# Mutating a nanobody against ribonuclease VapC

The target is ribonuclease VapC from Actinomycetes: MIVVDTGPLVAAALSGDTNHNRCVELFTSLHLNAEQLIVPAFVVTEVCFLLEREGGPKLEAGFVRSLAVGDFVVAQADAAALDRIAELISKYADLPLGLVDASVVALAEQLGVQEIATLDRRHFSVVRPHHVNAFTLLP

The starting nanobody, numbered sequentially like the target: QVQLQESGGGLVQPGGSLRLSCAASGDTSKILVMGWYRQSPGKQRELVATILNFGMTNHVYSVKGRFTISRENAKNAWYLQMNSLKPEDTGVYYCHAKYGRRGESWGQGTQVTVSS

All structures and changes in binding described here are predictions from a computational model, not measurements.

## Trial 1: F54H

What happens when histidine replaces Phe54 in the binder's CDR2?

Prediction: The modelled interaction gets weaker, so the starting sequence remains the working design. Phe54 rests against the target's Leu9, Ala12, Ala13, Phe63, Ser66 and Phe72, whereas the histidine variant cannot be placed reliably. A polar ring probably suits this largely hydrophobic patch poorly.

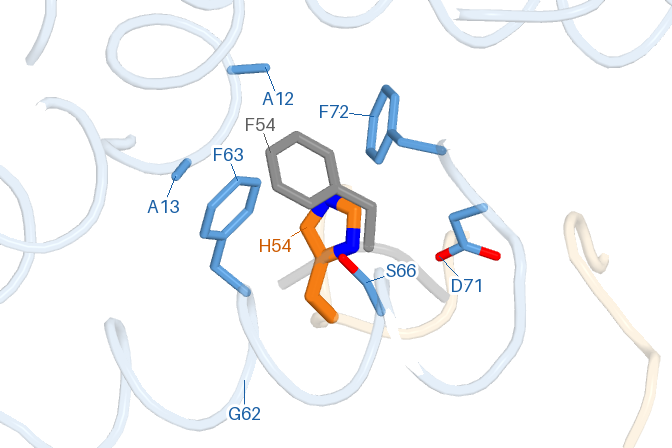
F54H overlaid on the earlier pose near target Ala12, Ala13 and Phe63, with the old side chain gray, the new one orange and target residues blue. In every panel, a dashed line is a polar contact in that particular model; a bond that most other predictions lack is treated as absent in the text.

## Trial 2: M56Q

How does glutamine fare in place of Met56, also in CDR2?

Prediction: The effect is positive, and M56Q enters the working design. Met56 has no consistent partner, but Gln56 hydrogen-bonds to the backbone of target Ala12 and lies against Val24. Its amide plausibly anchors the loop. Nearby, binder Phe54 trades target Phe72 for Leu59 and Gly62.

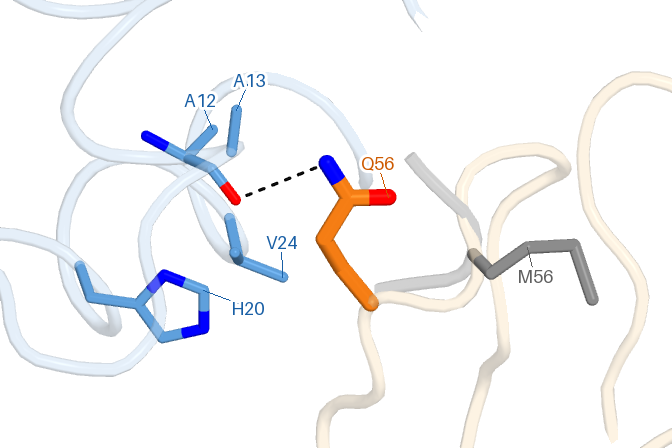
M56Q near target Ala12 and Val24, with the old binder overlaid on the new pose.

## Trial 3: L32T and T50M

What if CDR1's Leu32 becomes threonine while CDR2's Thr50 becomes methionine?

Prediction: The modelled interface deteriorates sharply, and neither mutation is kept. In the working design, Leu32 meets target Asp71 and Thr50 meets target Thr28. The variant has no dependable binding geometry. Methionine might crowd Thr28, but the two mutations' effects cannot be separated.

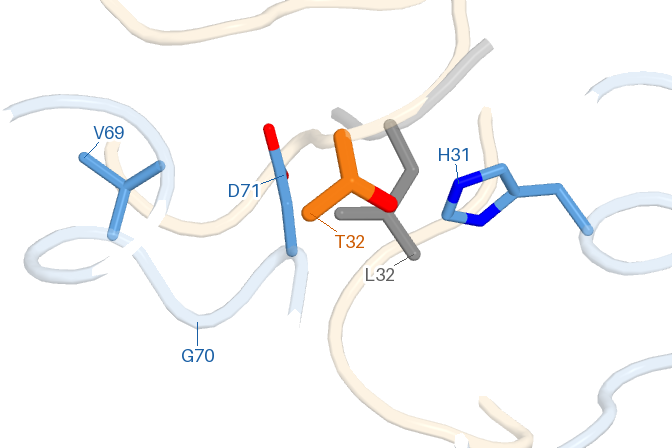
L32T near target His31 and Asp71.

## Trial 4: F54M

What does methionine do at binder position 54?

Prediction: The modelled interaction gets much stronger, and F54M is carried forward. Phe54 now touches the target's Ala13, Leu59, Gly62 and Phe63; Met54 keeps all but Ala13 and adds Ser66. Methionine is nonpolar yet flexible, so it may fit this helical surface better than either the rigid phenyl ring or polar histidine.

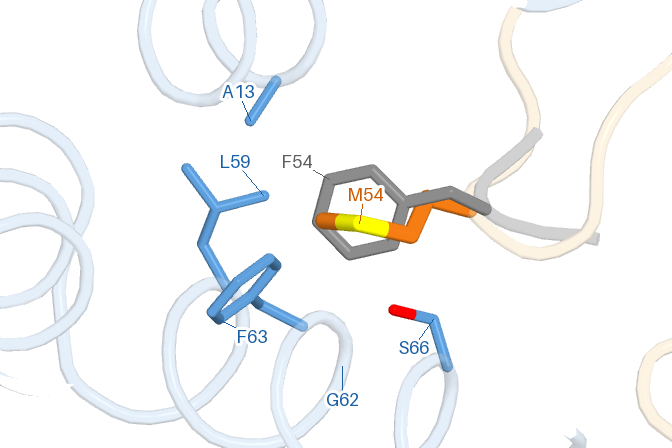
F54M beside target Ala13, Leu59, Gly62, Phe63 and Ser66.

## Trial 5: Q56M

With Met54 in place, what comes of returning binder position 56 to methionine?

Prediction: The effect is strongly negative, so Gln56 stays. Met56 reaches target Ala12 and Val24 but lacks the hydrogen bond to the Ala12 backbone, and binder Met54 loses touch with target Leu59. Nonpolar contact alone apparently cannot replace the amide's bond.

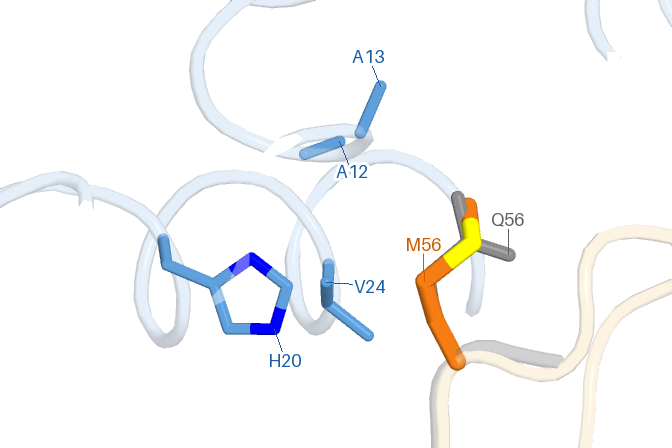
Q56M beside target Ala12 and Val24.

## Trial 6: K30R

Does it matter whether CDR1 carries lysine or arginine at position 30?

Prediction: The modelled interaction is essentially unchanged, and the working design retains lysine. Lys30 only grazes target Val69, while Arg30 settles against it and hydrogen-bonds to the backbone of Ala68. The added contacts bring no clear gain, perhaps because ordering a long, flexible side chain has its own cost.

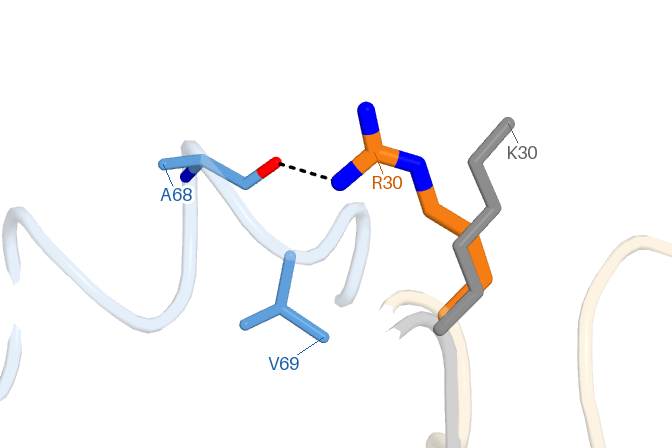
K30R beside target Ala68 and Val69.

## Trial 7: K30R and L32P

What if that arginine comes together with proline at CDR1 position 32?

Prediction: The modelled interface improves, and both mutations join the working design. Arg30 again leans on target Val69, this time without the hydrogen bond. Where Leu32 met target Asp71, Pro32 meets His31. Binder Met54 loses its contact with target Leu59.

Since K30R alone is neutral, proline is the likelier source of the gain, though it may need the arginine. Its ring could stiffen CDR1 while offering His31 a compact nonpolar surface.

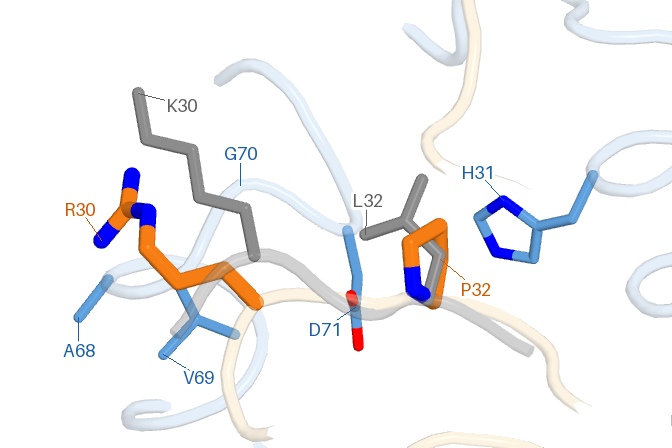
K30R and L32P near target His31, Val69 and Asp71.

## Trial 8: V33Q

How does CDR1 respond to glutamine in place of Val33?

Prediction: The effect is large and negative, and Val33 is retained. Valine sits against the target's His31 and Leu32, whereas the model finds no convincing arrangement with glutamine. A longer, polar side chain is probably hard to accommodate against this part of the helix.

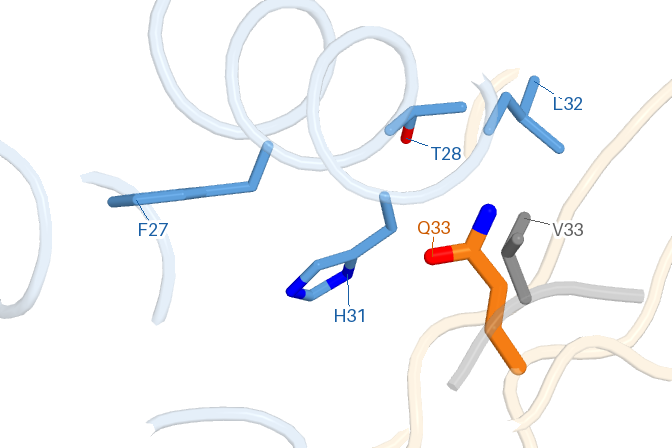
V33Q near target Thr28, His31 and Leu32.

## Trial 9: T57I and R101W

What follows from isoleucine at CDR2's Thr57 together with tryptophan at CDR3's Arg101?

Prediction: The modelled interaction weakens, so both mutations are dropped. Position 57 just brushes target Val24 with either side chain. Arg101 skims target Ala34 and Gln36, while Trp101 makes fuller contact with Gln36. These contacts do not explain the decline, and neither mutation can be singled out.

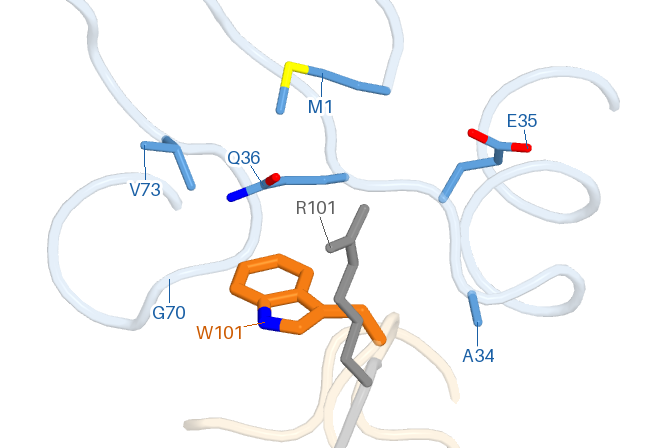
R101W near target Ala34 and Gln36.

## Trial 10: K98M

What is the effect of swapping Lys98 in CDR3 for uncharged methionine?

Prediction: The effect is about neutral, and Lys98 stays. Both side chains lie against target Leu32, and methionine also reaches Ala34. This suggests that the contact relies on the nonpolar stretch they share, with the charge mattering little.

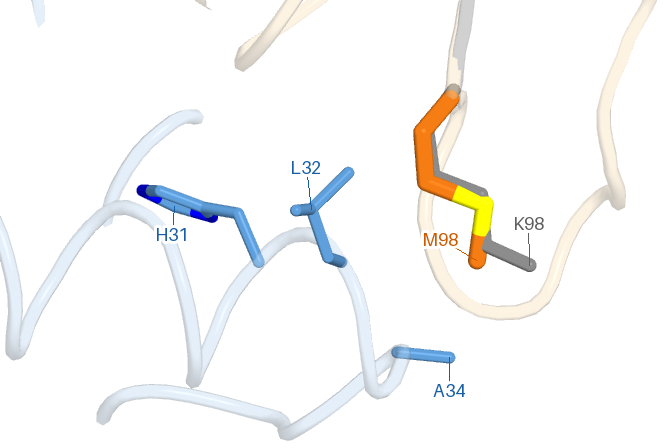
K98M beside target His31, Leu32 and Ala34.

## Trial 11: P32Y and L52I

What happens with tyrosine at CDR1 position 32 and isoleucine at CDR2 position 52?

Prediction: The modelled interface deteriorates badly, leaving the working design as it was. Pro32 rests on target His31 and Leu52 on target Thr28, but the variant's placement is uncertain. Tyrosine adds bulk and frees the backbone, while isoleucine moves a branch closer to the main chain. Either could disturb the fit.

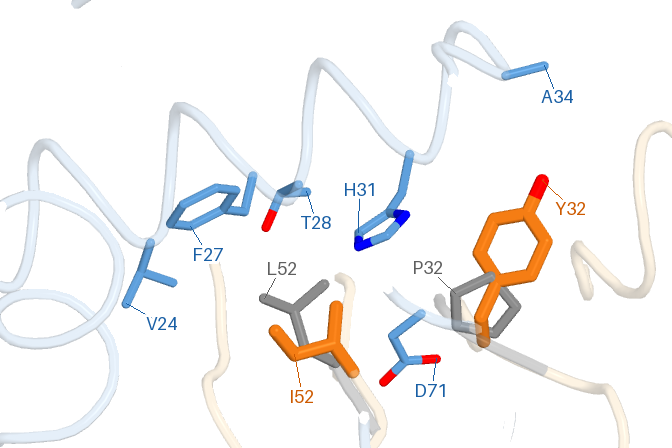
P32Y and L52I overlaid on the earlier pose, near target Thr28, His31 and Asp71.

## Trial 12: P32G

And if the binder's Pro32 becomes glycine, with no other change?

Prediction: The modelled interaction becomes far weaker, so proline stays. Gly32 gives up the contact with target His31 and only grazes Asp71, and binder Arg30 loses target Val69. Binder Lys98 gains a hydrogen bond to the backbone of target Leu32, evidently too little to compensate. Glycine has no side chain and great backbone freedom, which supports the idea that proline supplies both contact and rigidity.

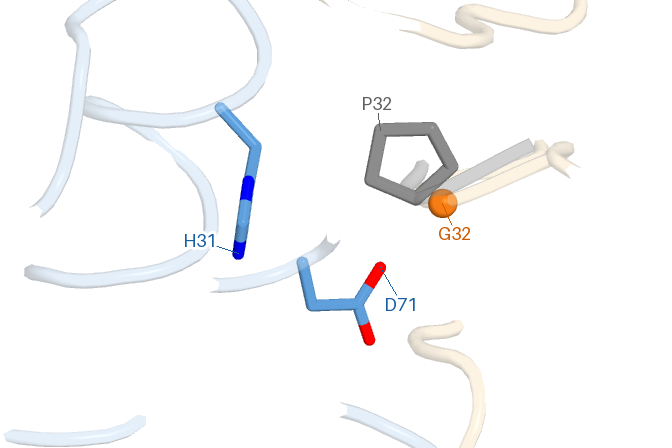
P32G near target His31 and Asp71.

## Trial 13: L52Q

How does glutamine compare with Leu52 in CDR2?

Prediction: The effect is negative, and Leu52 is kept. Leucine's nonpolar contact with target Thr28 gives way to hydrogen bonds with Thr28 and the backbone of Val24. Those bonds may not repay the cost of stripping water from the amide. The exchange of nonpolar for polar that helps at position 56 does not carry over here.

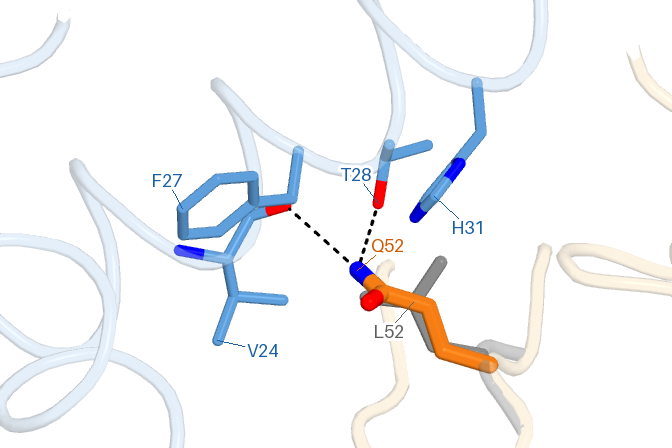
L52Q beside target Val24 and Thr28.

## Trial 14: Q56V

What does valine do in place of the binder's Gln56?

Prediction: The modelled interaction weakens greatly, and Gln56 remains. Valine still touches target Val24 but cannot hydrogen-bond through its side chain to the Ala12 backbone. Binder Arg101 gains contact with target Ala34. Both valine and methionine trail glutamine here, pointing to the amide as the useful feature.

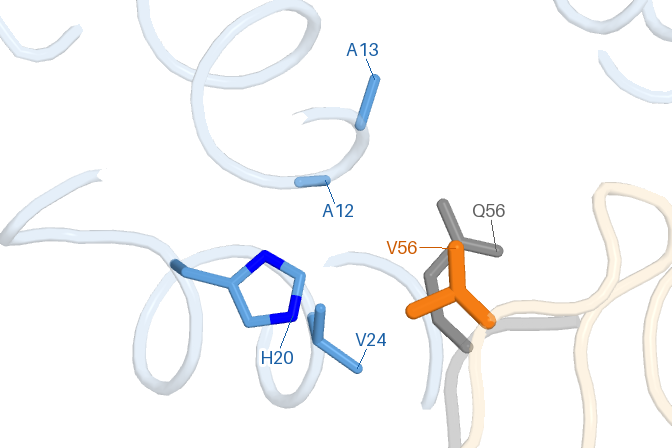
Q56V near target Ala12 and Val24.

## Trial 15: N58I

What comes of replacing Asn58 in CDR2 with isoleucine?

Prediction: The modelled interface deteriorates severely, and the mutation is discarded. Asn58 makes only glancing contact with target Glu25, yet the isoleucine variant has no trustworthy placement. So light a contact does not explain the loss; asparagine may help shape the loop or suit the charged surroundings.

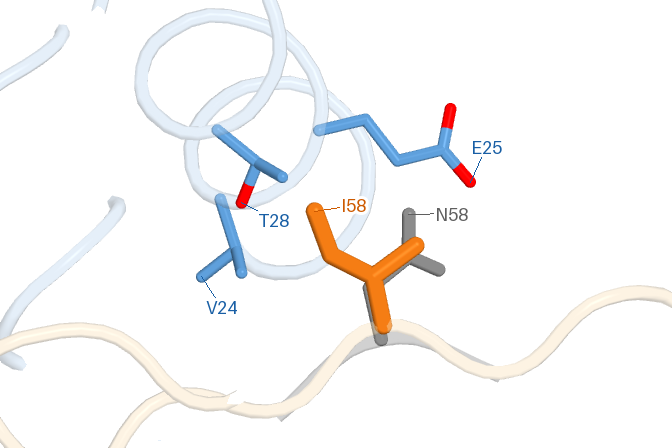
N58I overlaid on the earlier pose near target Val24, Glu25 and Thr28.

## What the predictions favor

The best design carries K30R, L32P, F54M and M56Q. Its interface is modelled with confidence, and its predicted binding is much stronger than that of the starting nanobody.

Its sequence is: QVQLQESGGGLVQPGGSLRLSCAASGDTSRIPVMGWYRQSPGKQRELVATILNMGQTNHVYSVKGRFTISRENAKNAWYLQMNSLKPEDTGVYYCHAKYGRRGESWGQGTQVTVSS

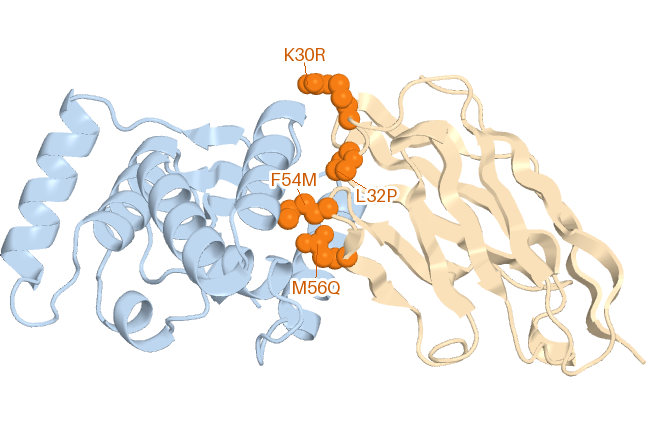
The final complex, with the target pale blue, the binder pale orange and the side chains that differ from the start as orange spheres.

In CDR2, the predictions favor flexible, nonpolar Met54 against the target's Gly62, Phe63 and Ser66, and Gln56, whose amide reaches the target's Ala12 backbone. Binder Thr50 and Leu52 cover target Thr28, while Asn53 hydrogen-bonds to target Asp71, though no trial tests Asn53.

In CDR1, they favor compact side chains: rigid Pro32 against target His31, and nonpolar Val33 against target His31 and Leu32. Long side chains at binder positions 30 and 98 meet target Val69 and Leu32, respectively, and each tolerates the swap tried there.

The predictions argue against histidine at binder position 54, glutamine at 33 or 52, methionine or valine at 56, glycine at 32 and isoleucine at 58. They favor mainly well-fitted nonpolar contact with selected hydrogen bonds, since added contacts alone do not guarantee a gain.